The binding site on this bacterial RidA family protein poses a mixed chemical problem: a cluster of phenylalanines lies among charged, mostly acidic side chains. A binder must cover the nonpolar surface while leaving the neighbouring charges paired or solvated. No binding measurements enter this account; all structures and outcomes are computed.

Target sequence: MSRSSKEVFYHGKDFTKDFGYAQAVTVGSTLYISGTVSLDDEGKLVAPGDIRGQTRRIYEDLQRILEVHGVTFSDVIKEAIFTTDIDRFKEEAMPVRAEFYQGHTLPASSAWLQVSRLAFPEFLVEIEAIAVLP

Starting nanobody (VHH) sequence: QVQLQESGGGSVQAGGSLRLSCVASGSISGIATMDWYRQAPGKQRELVAGILFFGVTKYGDFVKGRFTISRDNAKNTVYLQMDSLKPEDTAVYYCAASESFSLSVPPDYWGHGTQVTVSS

Predicted complex (target, then binder):
Amino acid sequence: MSRSSKEVFYHGKDFTKDFGYAQAVTVGSTLYISGTVSLDDEGKLVAPGDIRGQTRRIYEDLQRILEVHGVTFSDVIKEAIFTTDIDRFKEEAMPVRAEFYQGHTLPASSAWLQVSRLAFPEFLVEIEAIAVLP
Amino acid sequence: QVQLQESGGGSVQAGGSLRLSCVASGSISGIATMDWYRQAPGKQRELVAGILFFGVTKYGDFVKGRFTISRDNAKNTVYLQMDSLKPEDTAVYYCAASESFSLSVPPDYWGHGTQVTVSS
């Protein structure tokens, strides 16, 4: 089995280069999506204080990334959700997640975790995902 | 609204050092970046250094290791240590801040500036 080449993608978020990471990486038929927070393409916070709104922005970004790579949420095999308030996430944000997965199979591998703090105090949710490419 | 107050400017002979400070106040919870810019007479304002909340830095090409930006998030203060100063470093130095995590996006807020004069 030969070593697969790594290819990086910024998907309009070129500012992530300054952090030393890409928005997504492919190796072989696997798409690794970096932890995504509620930032627009200019790196500004969307929906401050609003866990539902932040989650919606994150899933909108994930949808765009998946579409660019020719796959859908049905192709996501692993999802990890990190939040500063798991009870608020379950009540306010899970319905948003359900909207994006409507008509799609859910990831077989999943983790949902409360953390003390994400990298910036106003980030309430961060989601990373792995998808399989055709 | 965000207010930025610079200090530490002044006159120094070539080869000397200065340390600039900038304190942010007001509605600062969304400030993701803080920067130093400079503007010499007859020239356009140019980035000297920028620093993200997490400590990632970027420098203008002319800096060449002579300046160091640092940030104290607890004090909402950014510093610019300027060493090996040259007469061409003479300029008004401005503190700036942005709600963007992109160092390429223009700042949202500007200080009033502090004069740095380097004598030959």

Numbering is sequential along each chain and follows no antibody scheme. In the starting model, the binder's CDR2 lies against target Asp18, Phe19 and Ala119 to Pro121. CDR3 sets Phe101 among the target's phenylalanines and meets the loop at target Glu42 to Lys44, while CDR1 reaches target Glu122. Each design is built on the running best and compared with it.

## Design 1: F53Y

F53Y is flagged as a predicted affinity gain. In CDR2, binder Tyr53 rests against target Phe120 and Pro121 just as the phenylalanine does, while binder Val105 loses contact with target Glu42. The hydroxyl may suit a partly exposed position, but no new contact explains the gain. This design becomes the running best.

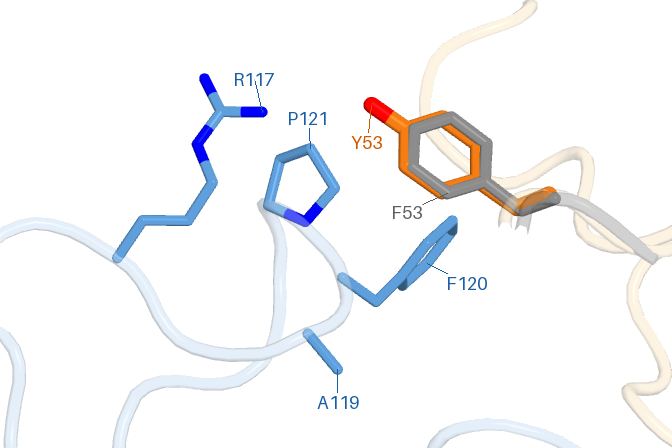
F53Y beside target Arg117, Ala119, Phe120 and Pro121, with the old side chain gray, the new one orange and target residues blue. Only one of the repeated predictions is pictured each time, with dashes for its possible hydrogen bonds; the discussion ignores those that don't recur across predictions.

## Design 2: S100K

Should the binder carry S100K, its affinity is predicted to fall. Ser100 in CDR3 hydrogen-bonds to the backbone of target Glu42 and lies against Lys44. Lysine trades that bond for a salt bridge to Glu42 and extends along Gly43 and Lys44.

Elsewhere, binder Glu99 replaces Asp108 as the salt-bridge partner of target Lys44, and binder Leu103 gains a backbone hydrogen bond to target Asp18. Binder Phe101 and Ser102 both lose target Phe15. The new polar contacts apparently do not repay this rearrangement, and Ser100 stays.

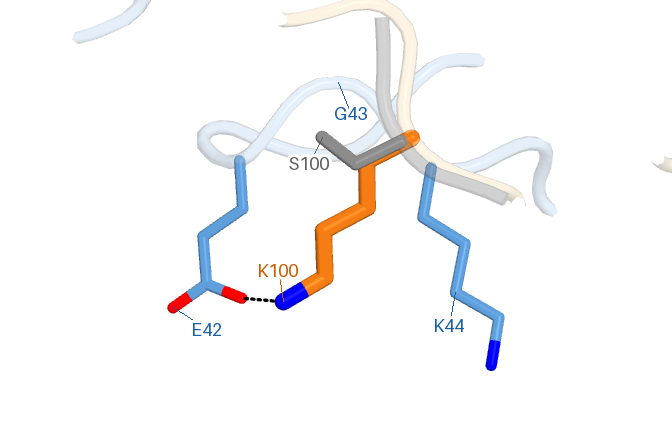
S100K beside target Glu42, Gly43 and Lys44.

## Design 3: V56R and E99Y

For V56R with E99Y, predicted binding is sharply down. In the running best, Val56 in CDR2 contacts target Asp18, and Glu99 in CDR3 only grazes target Gly43 and Lys44. Arginine might seem a natural partner for the aspartate, but the variant cannot be placed reliably on the target, so contacts offer no explanation. Neither substitution is kept.

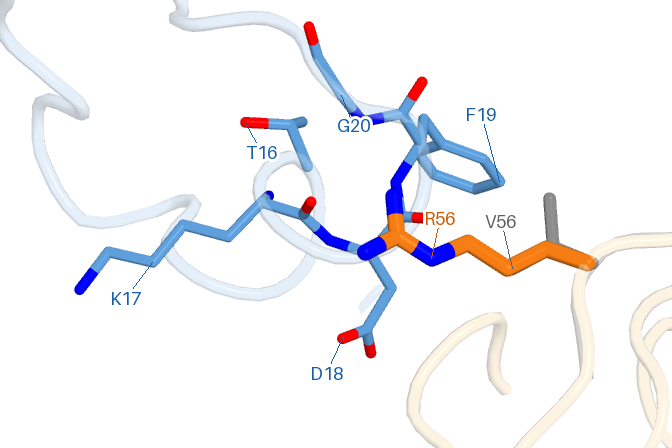
V56R laid onto the earlier pose, beside target Thr16 to Gly20.

## Design 4: I31V and S100D

I31V with S100D is flagged as a large predicted affinity loss. Ile31 in CDR1 only brushes target Phe120, whereas binder Ser100 bonds to the backbone of target Glu42. No dependable binding geometry emerges. Aspartate may be repelled by Glu42, although its effect cannot be separated from that of the valine. Both are dropped.

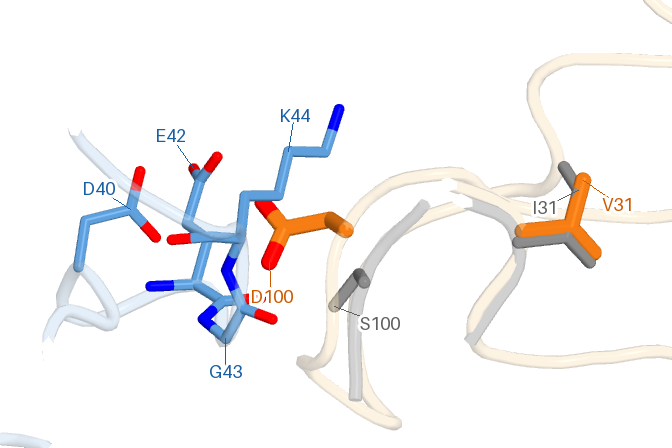
S100D and I31V laid onto the earlier pose, with target Asp40, Glu42, Gly43 and Lys44.

## Design 5: S29I and S102D

With S29I and S102D, affinity is expected to fall steeply. Ser29 in CDR1 hydrogen-bonds to target Glu122, which an isoleucine side chain cannot do. Ser102 in CDR3 sits against target Phe15, a poor neighbour for a carboxylate. Either could contribute, but the variant's placement is uncertain. Both serines stay.

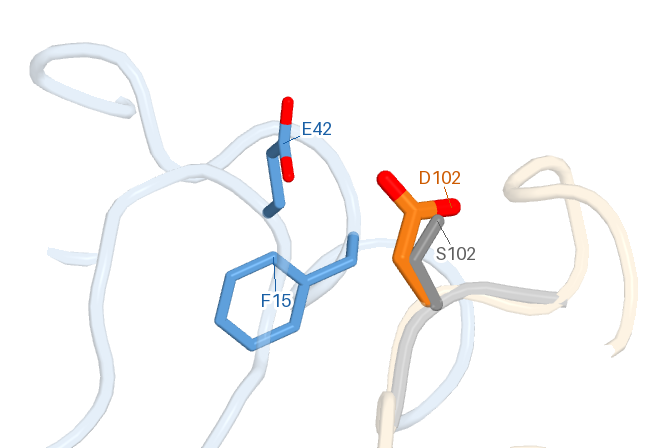
S102D with target Phe15 and Glu42.

## Design 6: V56H and F101V

The call for V56H with F101V is much weaker predicted binding. Binder Phe101 nestles among target Phe15, Phe19, Leu39, Phe120 and Phe123, and shares a backbone hydrogen bond with target Gly43. Valine is probably too small to fill that space. The variant has no reliable pose, however, and histidine also replaces binder Val56 beside target Asp18. The pair is discarded.

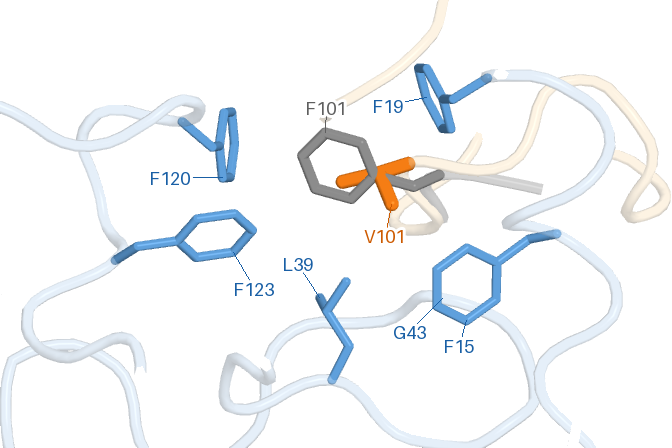
F101V with target Phe15, Phe19, Leu39, Gly43, Phe120 and Phe123.

## Design 7: G30L and F101R

G30L with F101R is flagged for a large loss of computed affinity. Gly30 in CDR1 lightly touches target Phe120 and Glu122, so leucine may crowd that edge. Arginine would bring a charge into the nonpolar cluster that binder Phe101 occupies. Without a trustworthy model of the complex, both reasons remain inferences. Neither substitution is retained.

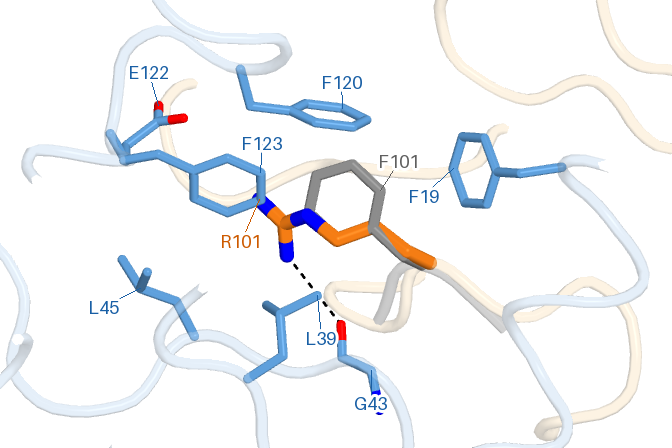
F101R with target residues including Phe19, Leu39, Phe120 and Phe123.

## Design 8: L52R and D108Y

Should the binder carry L52R and D108Y, its predicted affinity falls greatly. Leu52 in CDR2 makes a nonpolar contact with target Phe19, and Asp108 in CDR3 forms a salt bridge with target Lys44. The substitutions add a charge at the first site and remove one at the second, plausibly spoiling both matches. The variant finds no convincing pose and is set aside.

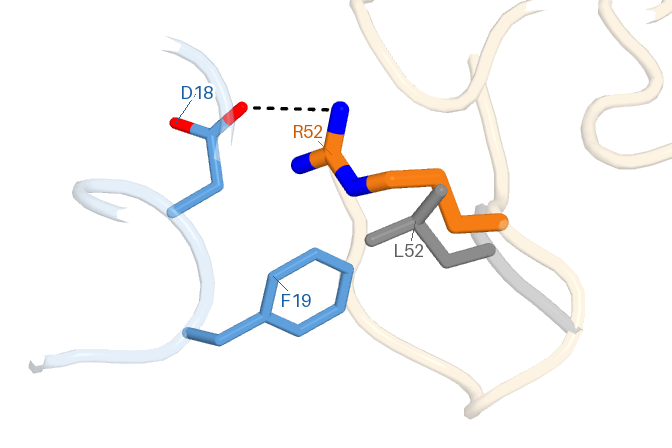
L52R with target Asp18 and Phe19.

## Design 9: I28E

For I28E, predicted binding is flat. Neither isoleucine nor glutamate at this CDR1 position holds a persistent target contact, which may explain the tolerance. Binder Phe101 loses its contact with target Phe15 at no evident cost. The running best still carries only F53Y.

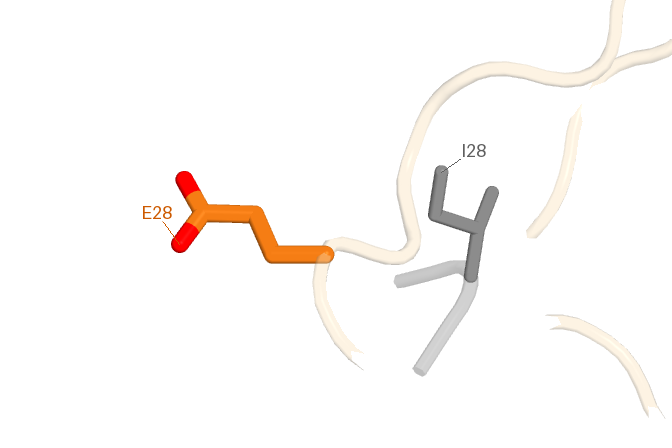
I28E with the old binder laid onto the new pose and no target residue near enough to draw.

## Design 10: S29R and I31P

S29R with I31P is flagged as a large predicted affinity loss. Arginine could in principle pair with target Glu122, but it is far longer than the serine that bonds there. Proline replaces binder Ile31 at the fringe of target Phe120 and may distort CDR1. The binding geometry is unresolved, and both substitutions are dropped.

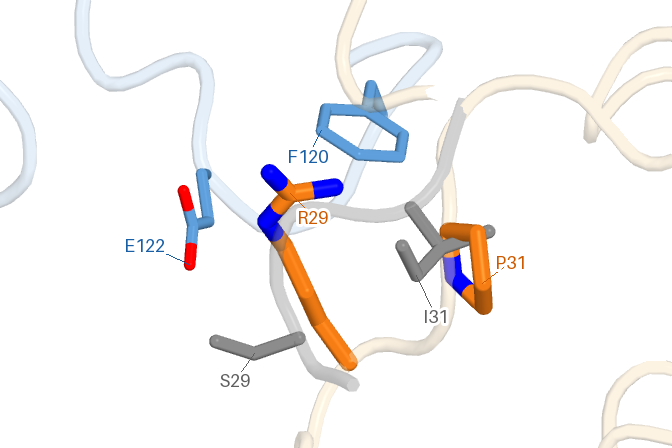
S29R and I31P laid onto the earlier pose, with target Phe120 and Glu122.

## Design 11: Y53H and D108T

With Y53H and D108T, affinity is expected to fall. Histidine offers target Phe120 and Pro121 a smaller, more polar ring than binder Tyr53 does, and threonine cannot preserve the salt bridge from binder Asp108 to target Lys44. The variant is not placed with confidence, and either change could be responsible. The running best stands.

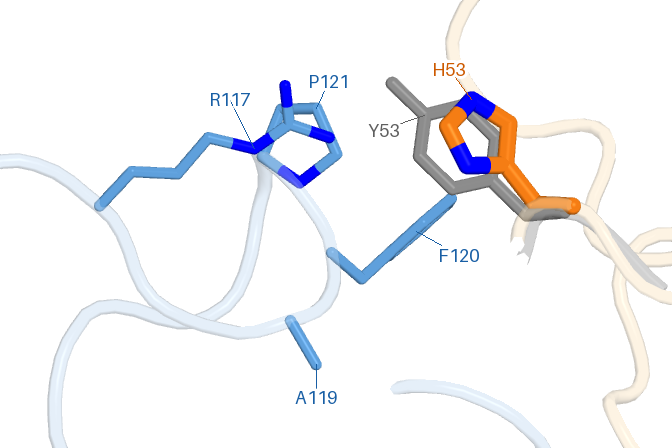
Y53H with target Arg117, Ala119, Phe120 and Pro121.

## Design 12: S104T

The call for S104T is essentially unchanged predicted binding. This CDR3 position has no lasting target contact before or after, so the added methyl group probably has little to act on. Ser104 stays.

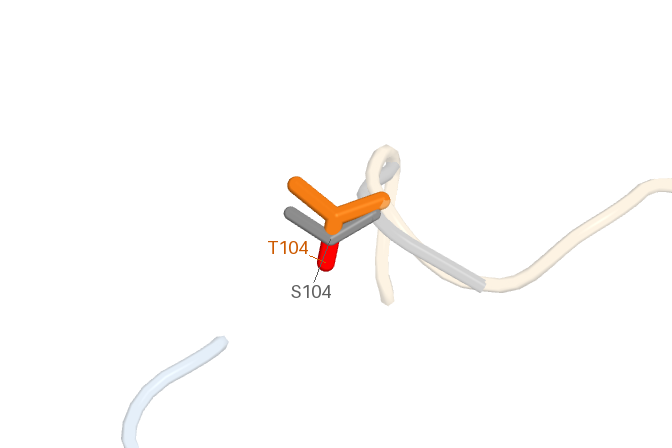
S104T, with no target residue near enough to draw.

## Design 13: I28E and T33R

I28E with T33R is flagged as a predicted affinity gain. Neither CDR1 position engages the target steadily in either design, and binder Phe101 again loses target Phe15. Because I28E alone is neutral on the same background, the gain points to T33R, by itself or together with Glu28. Contacts do not explain it; altered loop shape or long-range attraction to the acidic site are possibilities. Both substitutions join F53Y in the running best.

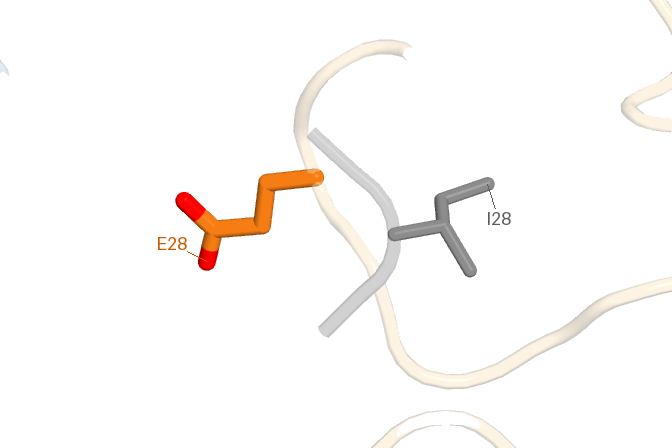
I28E with the old binder laid onto the new pose and no target residue within drawing range.

## Design 14: G30W

Should the binder carry G30W, its affinity is predicted to fall sharply. Where binder Gly30 only skims target Phe120, tryptophan contacts Leu39, Leu45, Phe120, Glu122 and Phe123, and binder Phe101 gains packing against target Gly43. However, binder Ser29 loses both its hydrogen bond and its packing with target Glu122, and binder Tyr53 loses target Pro121. The bulky ring seems to win its contacts by displacing more useful ones. Gly30 stays.

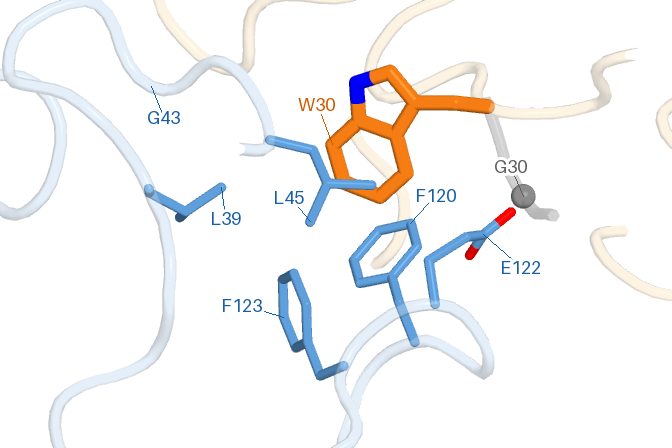
G30W with the old binder laid onto the new pose, beside target Leu39, Gly43, Leu45, Phe120, Glu122 and Phe123.

## Design 15: S27K and P106A

For S27K with P106A, predicted binding is up. Ser27 in CDR1 has no stable target partner, whereas lysine reaches target Glu122 and forms a salt bridge, leaving the hydrogen bond from binder Ser29 intact. Position 106 in CDR3 makes no steady contact as proline or alanine. The salt bridge is a plausible cause, though neither substitution is tested alone. Both are carried forward.

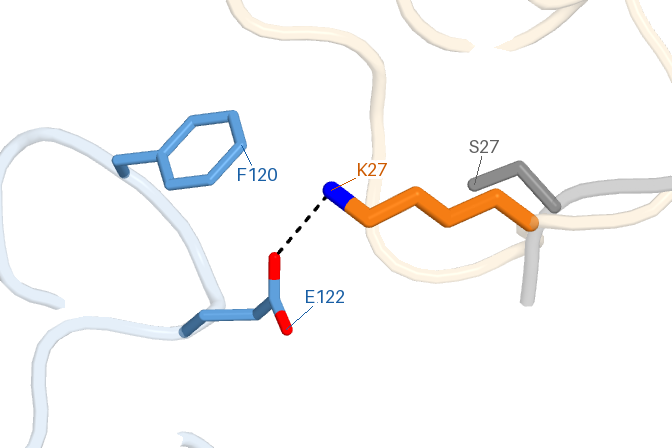
S27K with target Phe120 and Glu122.

## What the predictions favor

Design 15 is the overall best, carrying S27K, I28E, T33R, F53Y and P106A. Its predicted binding is far better than that of the starting nanobody, and its interface is modelled with moderate confidence.

Final sequence: QVQLQESGGGSVQAGGSLRLSCVASGKESGIARMDWYRQAPGKQRELVAGILYFGVTKYGDFVKGRFTISRDNAKNTVYLQMDSLKPEDTAVYYCAASESFSLSVAPDYWGHGTQVTVSS

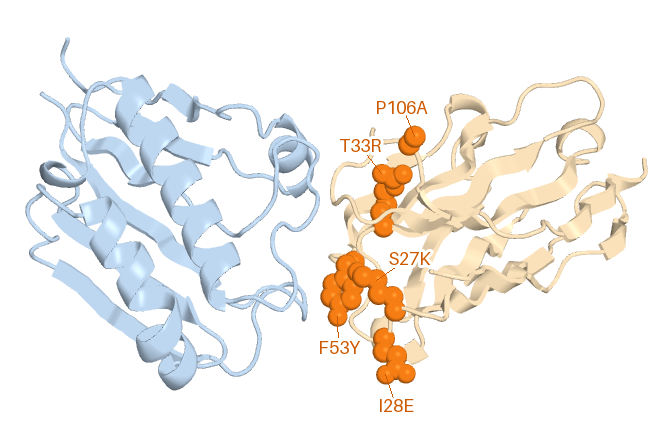
The whole final complex, with the target pale blue, the binder pale orange and side chains that differ from the start as orange spheres.

The predictions favor a nonpolar, largely aromatic centre. Binder Phe101 meets target Leu39, Phe120 and Phe123 while bonding to the backbone of Gly43. Binder Leu52 and Phe54 cover target Phe19, and tyrosine is preferred to phenylalanine at binder position 53, against target Phe120 and Pro121. Binder Val56 and Leu103 flank this centre at target Asp18.

At the rim, the predictions favor small residues where the chains approach closely: binder Gly30, Ser29 at target Glu122, Ser100 at the backbone of target Glu42, and Ser102 at target Phe15. Complementary charges complete the interface, pairing binder Lys27 with target Glu122 and binder Asp108 with target Lys44. Binder Arg33, alongside Glu28, appears to help without a steady contact.

The clearest things to avoid are tryptophan at binder position 30 and lysine at 100, both of which add contacts while disrupting existing ones. Paired substitutions also caution, less specifically, against shrinking or charging binder Phe101, adding charge at 52, 56, 100 or 102, and replacing Ser29, Ile31 or Asp108.